A minibinder against the ATP synthase gamma chain

We started from a small helical binder resting against the ATP synthase gamma chain from Lachnospiraceae. Every structure and binding effect described here was computed, and none was measured.

The target sequence: MANSKEIQERMNGIRDTLKITNAMYLISSSKLRKARKNQQLVEDYFQTICNTIGDILNHMPQMEHIYLESAGQEKKGRSRRAYIVITADKGLAGAYNLNVIKLAEQEIEKYPDAKLFVIGQIGKHYFEEKNIPIEEGFLYSSQNPSLQRARNITVEVLEQFHEGRIDEVFILYTKMKNALQSEAVMMQLLPLSREQFRKRGNESRHTESFFPDARSVFNQIAPITMHGIIFSAMTESWCAELNDRMTAMDGASKSAKEMIAALKLAYNRTRQYSITQEITEVSAGAKAQKKKKARRK

The starting binder: SDEEERLRRQIRAMIRRAERRVEDADLDEDQRRALRRFIEGIKELLADATDEDELELLRAAMRAFLRFLKTGDPIAEAVLALL

Backbone model:
């Protein structure tokens, strides 16, 4: 049975954990706000780029390009797939990393020859431990996404695409549904979807709006669109990770407060028990002394 | 305000003490990296802090963190798992 001093020391340790946890919550919250602000700063630019691709595809619906789905001809033979899998650098034990890793495993089961481009240390360690091949020279952190990192990732993947080593590229990332829920999702990066981009376009745009011509504009903006998509996926995943950390810290704070409340009750009982025990021992000692005297007589 | 300036000075001093203890402590490299990341997070919060309540929270956290670095063990695994 712990004494009252031991209970107080344990309560104080838990109170220190609460203070550290509160600071960790604020760190994650601050990073989340910064990530959302950076996302907002570039949103209009990338929307304009995506709309311009839509305008081009509505103007030239039969345009063929290596970055586009074939307009009419079915691709024959095996399609070489690549998956960009966005995981964290540090794990919360639980759903965030596991959900996107499970999605990646499902895809590898369907397409065992697919290439994996893993962002973040948790995914890298997981796939290495399972002896699932990953692209070894692909070394990118998932923390605090930047446009430059997204561009570097895009260039590396496009090099393999241009060299004919991959035909389709997908991004496996985590999307926020609401403040409490996220889900692992798959999105196709390459080829670009004609249908998805044409929904953004305006058929009334005049031909002279594309200088020097529509194909030239497409060649210039398509890579920008790709690193914008990657940046958006990385940022959404980063926000989901930060939100999961904040949720975990709220849960830990609640549990710590409950433990303090329980220890406070135990402290009060232990103090009361100690007082009662002293009174009982004095009374028992007095009774034992009286019994000794009575037996001598 | 004068109280805010005093709090910022105290927090900076605590950060410097924590940095020295993290580098001098008998820690594995994963633990050391996690503790450095926490300190860097506190530095960022301090730079962005705008009111006394935030500064008091940072000071309380740094006090608890310095006690943790001094005594160790019962909190370490839980803290490091969250970092």
């Amino acid at each position: 049975m712990a004494n009252s001093k031991e209970i107080q020391e344990r309560m104080n340790g838990i109170r220190d954990t609460l203070k550290i946890t509160n600071a960790m919550y604020l760190i994650s919250s601050s990073k989340l706000r910064k990530a959302r602000k950076n996302q907002q700063l570039v949103e209009d630019y990338f929307q304009t780029i995506c709309n311009t691709i839509g305008d081009i595809l509505n103007h030239m619906p039969q345009m063929e390009h290596i970055y586009l789905e074939s307009a009419g001809q079915e691709k024959k033979g095996r399609s070489r797939r690549a998956y960009i899998v966005i995981t964290a650098d540090k794990g919360l034990a639980g759903a965030y990393n596991l959900n996107v890793i499970k999605l990646a495993e499902q895809e590898i089961e369907k397409y065992p020859d697919a290439k994996l481009f893993v962002i973040g240390q948790i995914g890298k360690h997981y796939f290495e431990e399972k002896n699932i091949p990953i692209e070894e020279g692909f070394l990118y952190s998932s923390q605090n996404p930047s446009l430059q990192r997204a561009r570097n990732i895009t260039v590396e993947v496009l090099e393999q695409f241009h060299e004919g080593r991959i035909d389709e590229v997908f991004i496996l990332y985590t999307k926020m549904k609401n403040a409490l829920q996220s889900e692992a999702v798959m999105m196709q990066l390459l080829p670009l979807s004609r249908e998805q981009f044409r929904k953004r376009g305006n058929e009334s745009r005049h031909t002279e709006s594309f200088f020097p011509d529509a194909r030239s504009v497409f060649n210039q903006i398509a890579p920008i669109t790709m690193h914008g998509i990657i940046f958006s996926a990385m940022t959404e995943s980063w926000c989901a990770e930060l939100n999961d950390r904040m949720t975990a810290m709220d849960g830990a704070s609640k549990s710590a407060k409950e433990m303090i409340a329980a220890l406070k009750l135990a402290y009060n009982r232990t103090r009361q028990y100690s007082i009662t025990q002293e009174i009982t021992e004095v009374s028992a000692g007095a009774k034992a002394q009286k019994k000794k005297k009575a037996r001598r007589k | 305000s004068d109280e805010e300036e005093r709090l910022r000075r105290q927090i900076r001093a605590m950060i410097r003490r924590a940095e020295r203890r993290v580098e001098d402590a008998d820690l594995d490299e994963d633990q050391r990296r996690a503790l450095r990341r926490f300190i860097e997070g506190i530095k960022e919060l301090l730079a962005d802090a705008t009111d006394e309540d935030e500064l008091e929270l940072l000071r309380a956290a740094m006090r608890a963190f310095l006690r943790f670095l001094k005594t160790g063990d019962p909190i370490a695994e839980a803290v490091l798992a969250l970092l």

The binder laid its second, third and fourth helices along a largely hydrophobic stretch of target helix. Binder F38 covered target I20, A23, M24 and I27, while binder L45 and L57 met target L26. From the fourth helix, I75 rested on target G13 and T17, V79 on target I20, and L82 on target M24 and M249. At the margins, binder R67 formed a salt bridge with target D16, and binder R37 sat near the like charge of target K90. This design was our first lead, and each variant was compared with whichever design then led.

1. When we introduced R67N and L82V, we saw looser predicted binding. In the third helix, R67 had paired with target D16, and neutral asparagine cannot make that salt bridge. L82 had packed on target M24 and M249, which the shorter valine may struggle to reach. The variant could not be placed reliably, so both explanations are inferences, and we kept the starting design.

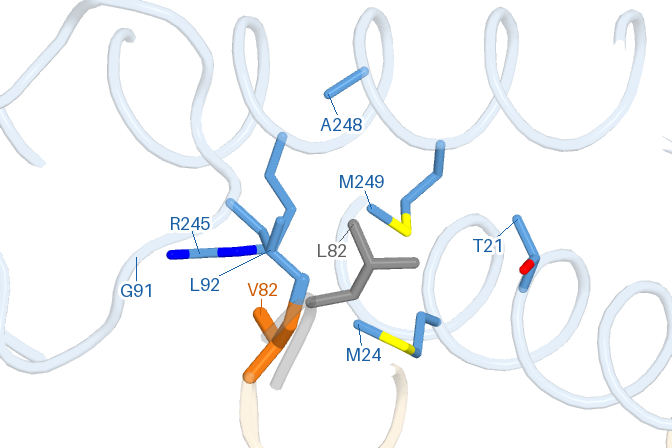
L82V near target M24, R245 and M249, with the old side chain gray, the new one orange and target residues blue. In every panel, a dashed line is a polar contact in that particular model; the description keeps to bonds found in a majority of the models.

2. The A60K variant was predicted to bind the target worse. A60, in the third helix, had lain against target K19. No dependable pose emerged, but a long, positive side chain beside another lysine plausibly brought crowding and repulsion. Alanine stayed.

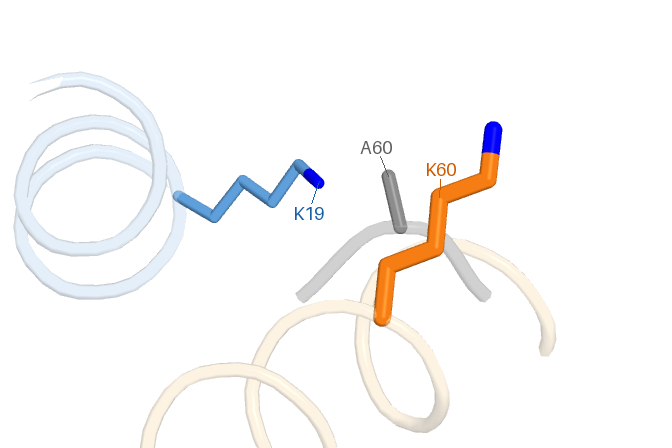
A60K beside target K19.

3. The variant with E44Q, L45M, F65Y and I75E bound far worse, by prediction. E44 and F65 had only grazed target K31 and I20, respectively, whereas L45 had packed on target L26 and I27, and I75 on target G13 and T17. Putting a charge into that last contact may have been costly, but with simultaneous edits and an uncertain pose we could not single it out. None was kept.

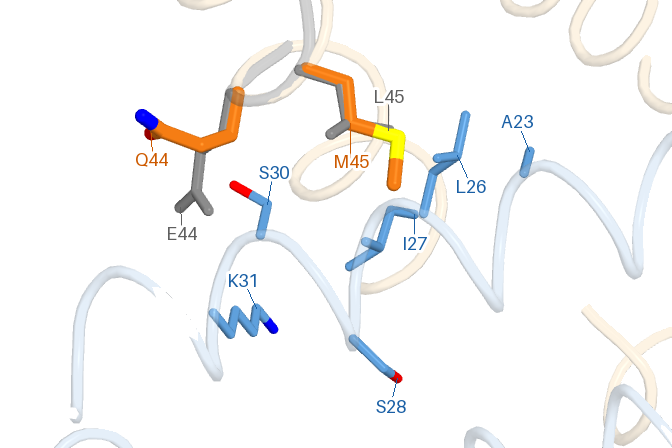
L45M and E44Q overlaid on the earlier pose, near target L26, I27 and K31.

4. L82V, placed alone in the current lead, shifted predicted binding unfavorably. The leucine had packed on target M24 and M249, and its backbone had hydrogen-bonded to target R245. Again the pose was unresolved. Valine is shorter, branches near the backbone and is less comfortable in a helix, so it may have supported this end of the interface poorly. We dropped it.

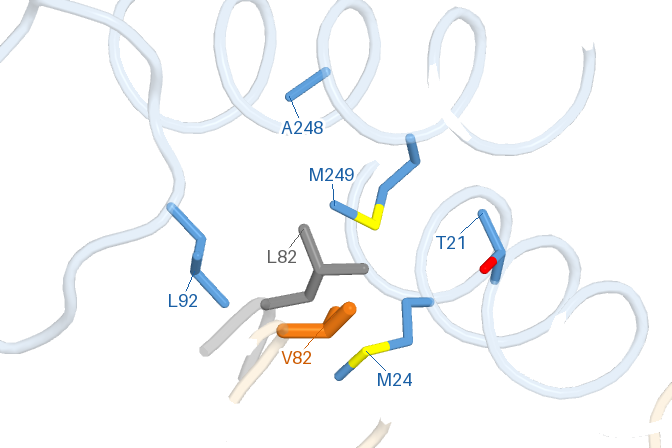
L82V near target M24, L92 and M249.

5. Binding was modelled for I42V, which helped greatly. In the second helix, I42 had brushed target A23 and I27, and valine brushed only I27. Elsewhere, binder E54 came to pack on target L26. Removing a methyl group may have let the helices settle, though these small contact changes hardly explain so large a gain. This variant became the current lead.

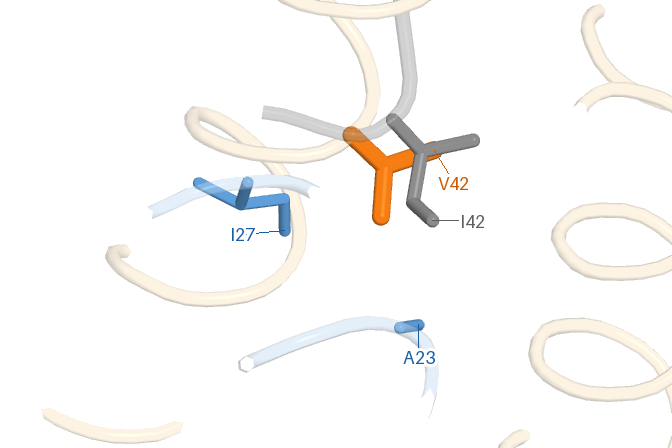
I42V near target A23 and I27.

6. With L45K, D48T and F65H introduced, predicted binding became far looser. L45 had covered target L26 and I27, and F65 now packed on target I20. D48, in the second helix, had a hydrogen bond to target S30 and a salt bridge to target K34. No credible pose remained. The edits made greasy contacts more polar and removed a complementary charge, and any of that could have hurt. The lead stood.

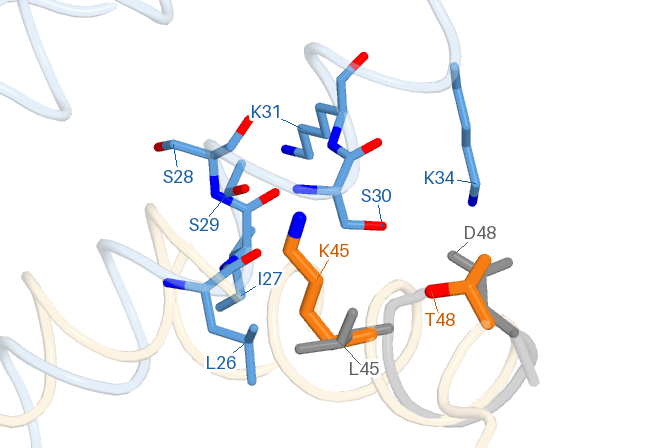
L45K and D48T overlaid on the earlier pose, near target L26, I27, S30 and K34.

7. The A61I, I75M, L82N and L83M variant was computed to bind much worse. A61 had lightly touched target K19, I20 and A23, I75 had rested on target G13, and L82 and L83 had both packed on target M24. Reshaping so much at once may have spoiled the fit, but without a settled pose the contacts could not tell us how. We set this combination aside.

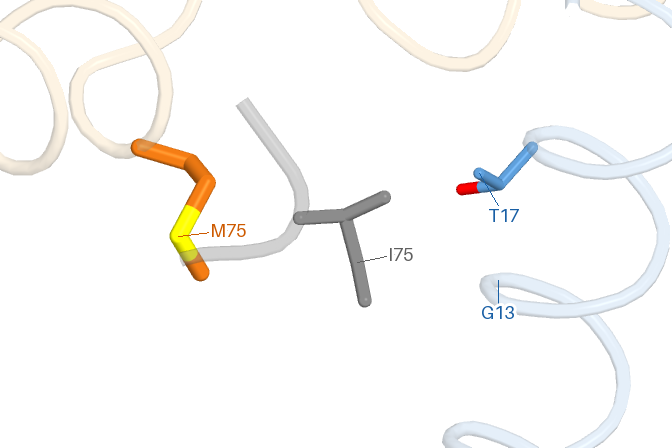
I75M overlaid on the earlier pose, near target G13 and T17.

8. The D73N and I75M variant bound better, according to the prediction. D73, in the loop before the fourth helix, had made no lasting contact. Asparagine packed on target G13 and hydrogen-bonded to its backbone, while position 75 moved from G13 to target I14. An amide can donate a hydrogen bond where aspartate cannot, and flexible methionine suits a hydrophobic neighbor. The pair shared the credit and entered the lead.

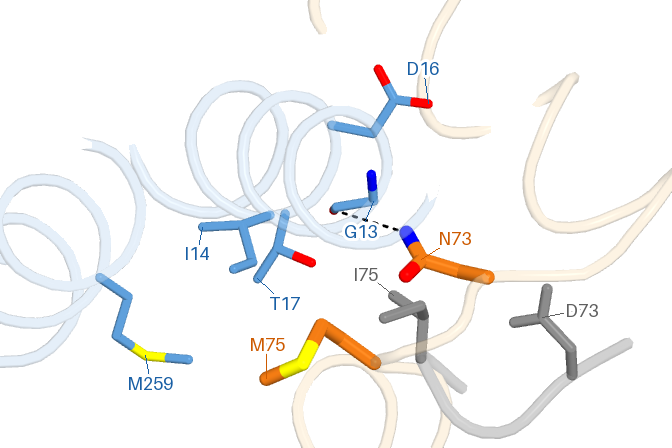
I75M and D73N near target G13, I14 and T17.

9. A34S, E52Q and V79Y, placed in the current lead, shifted predicted binding sharply for the worse. Binder A34 and E52 had no persistent contact with the target, whereas V79 had packed on target T17. The much larger tyrosine was the natural suspect, though there was no trustworthy pose to confirm it. We kept none of these edits.

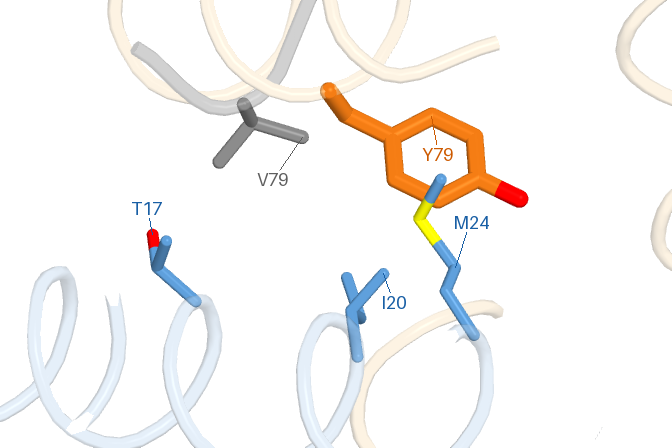
V79Y near target T17, I20 and M24.

10. Binding was modelled for V79Y alone, which hurt it badly. So this edit sufficed for a large loss without its earlier companions. Valine had fitted against target T17, and the tyrosine variant found no clear placement. We inferred that the interface, as then arranged, did not accommodate the ring. The lead was unchanged.

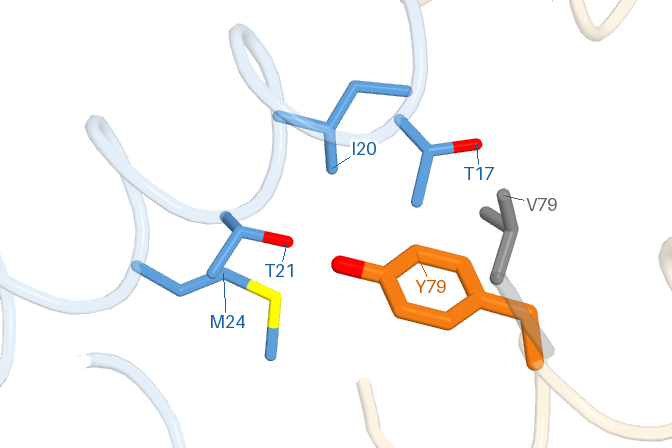
V79Y overlaid on the earlier pose, near target T17, I20, T21 and M24.

11. When we introduced L82N, predicted binding loosened. The leucine's packing on target M24 and M249 vanished, and the asparagine offered only a hydrogen bond from its backbone to target R245. Binder V79 picked up contact with target M24, apparently too little compensation for a polar side chain left without a partner. The edit was not adopted here.

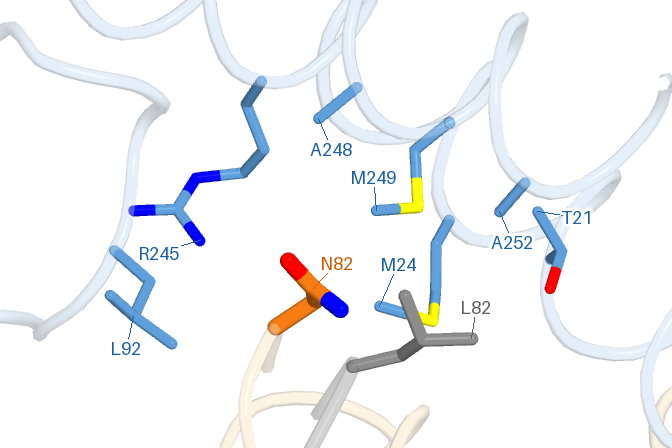
L82N near target M24, R245 and M249.

12. The D48E, L82N and L83M variant was predicted to bind better. D48 had paired with target K34, and the longer glutamate also reached target R33 and hydrogen-bonded to target S30. N82 left target M24 and M249 to pack on the target's loop at G91 and L92, hydrogen-bonding to the G91 backbone. M83, at the binder's tip, extended leucine's contact with target M24 to I27.

Elsewhere, binder E44 gained a salt bridge to target K34, the backbone of binder A76 bonded to target T17, and binder V79 moved from target T17 to M24. Asparagine now had a partner, which may explain the contrast with L82N alone. All three edits were carried forward.

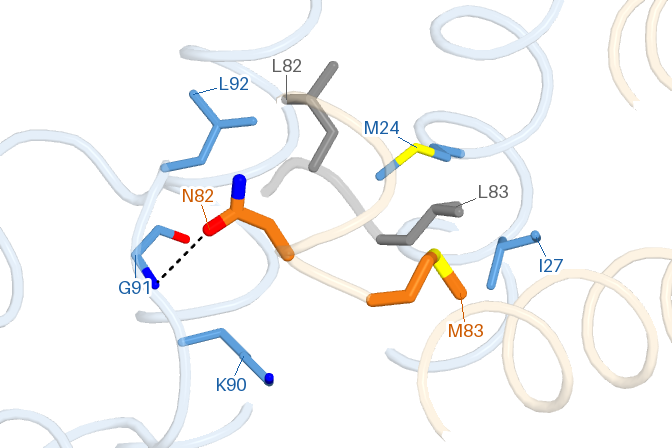
L82N and L83M near target M24, I27, G91 and L92, with the old binder overlaid on the new pose.

13. The R37K, L57Q, A61I and V79Y variant bound better in the prediction. K37, though still positive, escaped target K90 and just touched target Q143. Q57 gave up leucine's packing on target N22, A23 and L26, merely skimming L26, while I61 firmed up alanine's glancing contact with target A23. Y79 spread from target M24 across T17, T21, M249 and A252. Binder F38 and A64 lost target I20, and binder R67 no longer lay close to target K19.

Why was tyrosine tolerated now? Perhaps replacing L82 had freed the surface around target M24 and M249, although no variant isolated that explanation. This set became the current lead.

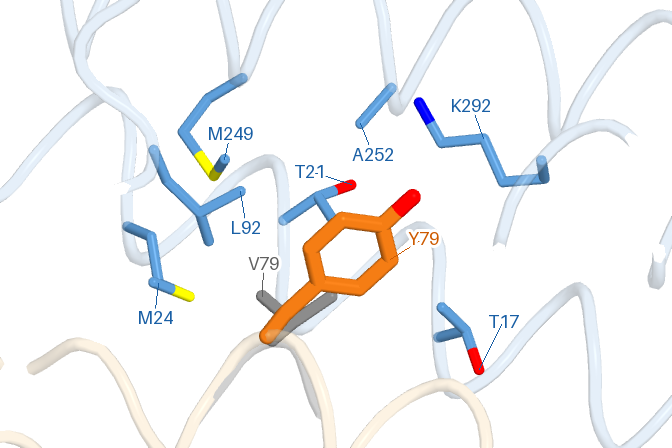
V79Y near target T17, T21, M24, M249 and A252.

14. E44W, placed in the current lead, shifted predicted binding strongly downward. E44 had formed a salt bridge with target K34. Tryptophan removed the charge and put a bulky ring at a polar edge, either of which might explain why no convincing pose was found. Glutamate stayed.

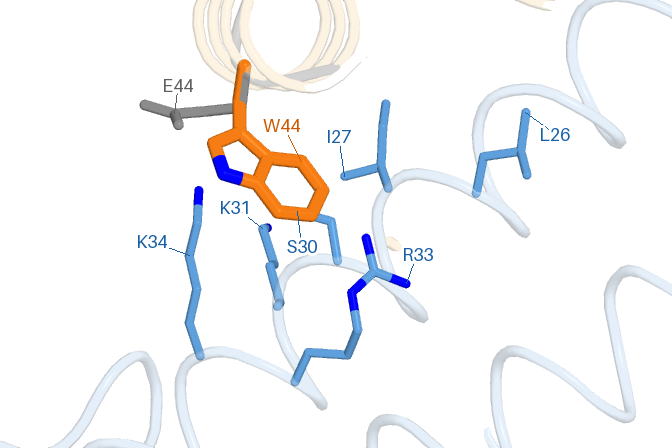
E44W overlaid on the earlier pose, near target S30, K31 and K34.

15. Binding was modelled for G41Y, A76N and M83F, which hurt it severely. G41 had barely met target I27, while tyrosine packed on target M24 and K90. N76 lost alanine's light touch on target T17 and I20, and F83 kept target M24 but traded I27 for L92.

The whole binder shifted, perhaps pushed by the new rings. Binder F38 exchanged target A23 and I27 for I20, and binder E44 lost target K34, which bonded instead to binder T50 and D51. The new contacts apparently did not repay the old, and we kept the lead.

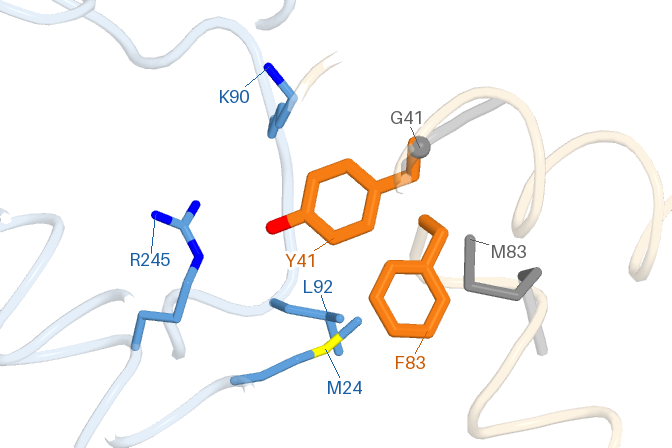
M83F and G41Y near target M24, K90 and L92, with the old binder overlaid on the new pose.

16. When we introduced L7I, D28T and N82F, predicted binding was far looser. Binder positions 7 and 28 stayed off the interface. F82 still packed on target G91 and L92, added target R245 and M249, and made a backbone hydrogen bond to R245, but lost the bond to G91.

Binder F38 and F68 gained target I20, yet binder N73 lost its bond to target G13, M75 lost target M259, and Y79 lost target T21. The ring may have displaced the fourth helix, though the distant edits could also have affected the fold. We declined these edits.

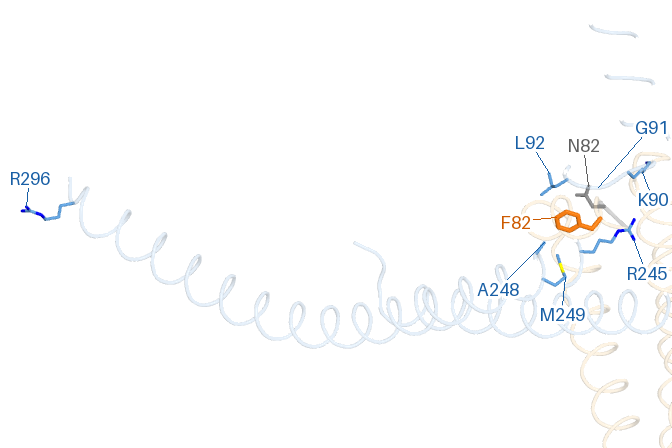
N82F near target G91, L92, R245 and M249.

The best design overall was variant 13, carrying R37K, I42V, D48E, L57Q, A61I, D73N, I75M, V79Y, L82N and L83M. It had a confidently modelled interface and far better predicted binding than the start.

Its sequence: SDEEERLRRQIRAMIRRAERRVEDADLDEDQRRALRKFIEGVKELLAEATDEDELEQLRAIMRAFLRFLKTGNPMAEAYLANM

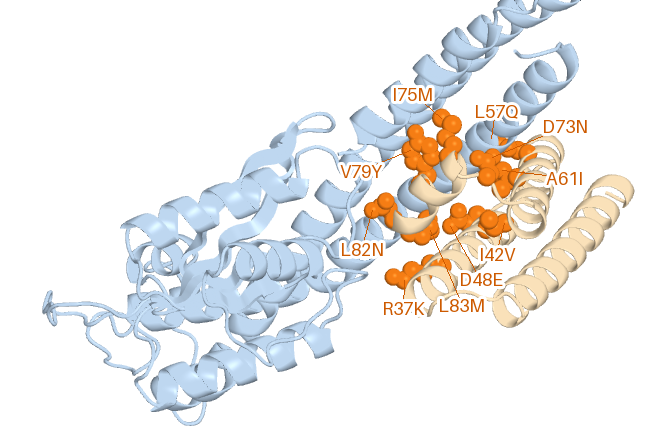
The final complex, with the target pale blue, the binder pale orange and side chains that differ from the start as orange spheres.

So what did this target want? The predictions favored a hydrophobic center, with binder F38, L45, I61, L80 and M83 covering target I20, A23, M24, L26 and I27. They favored small residues nearby: valine at 42 and alanine at 60, which faced target K19 alongside binder A64. At the edges they favored complementary charges, with binder E44 and E48 at target K34, E48 also at R33, and binder R67 at target D16.

Around the fourth helix, the preferred arrangement had binder N73 and N82 bonding to the target backbone at G13 and G91, with M75 and Y79 packing between them. Context mattered, since Y79 and N82 each lowered predicted binding alone and were favored only alongside other edits. The predictions argued against lysine at binder position 60, tryptophan at 44 and valine at 82. Less directly, they warned against charges at 45 or 75 and aromatic rings at 41, 82 or 83, all tried only in combinations.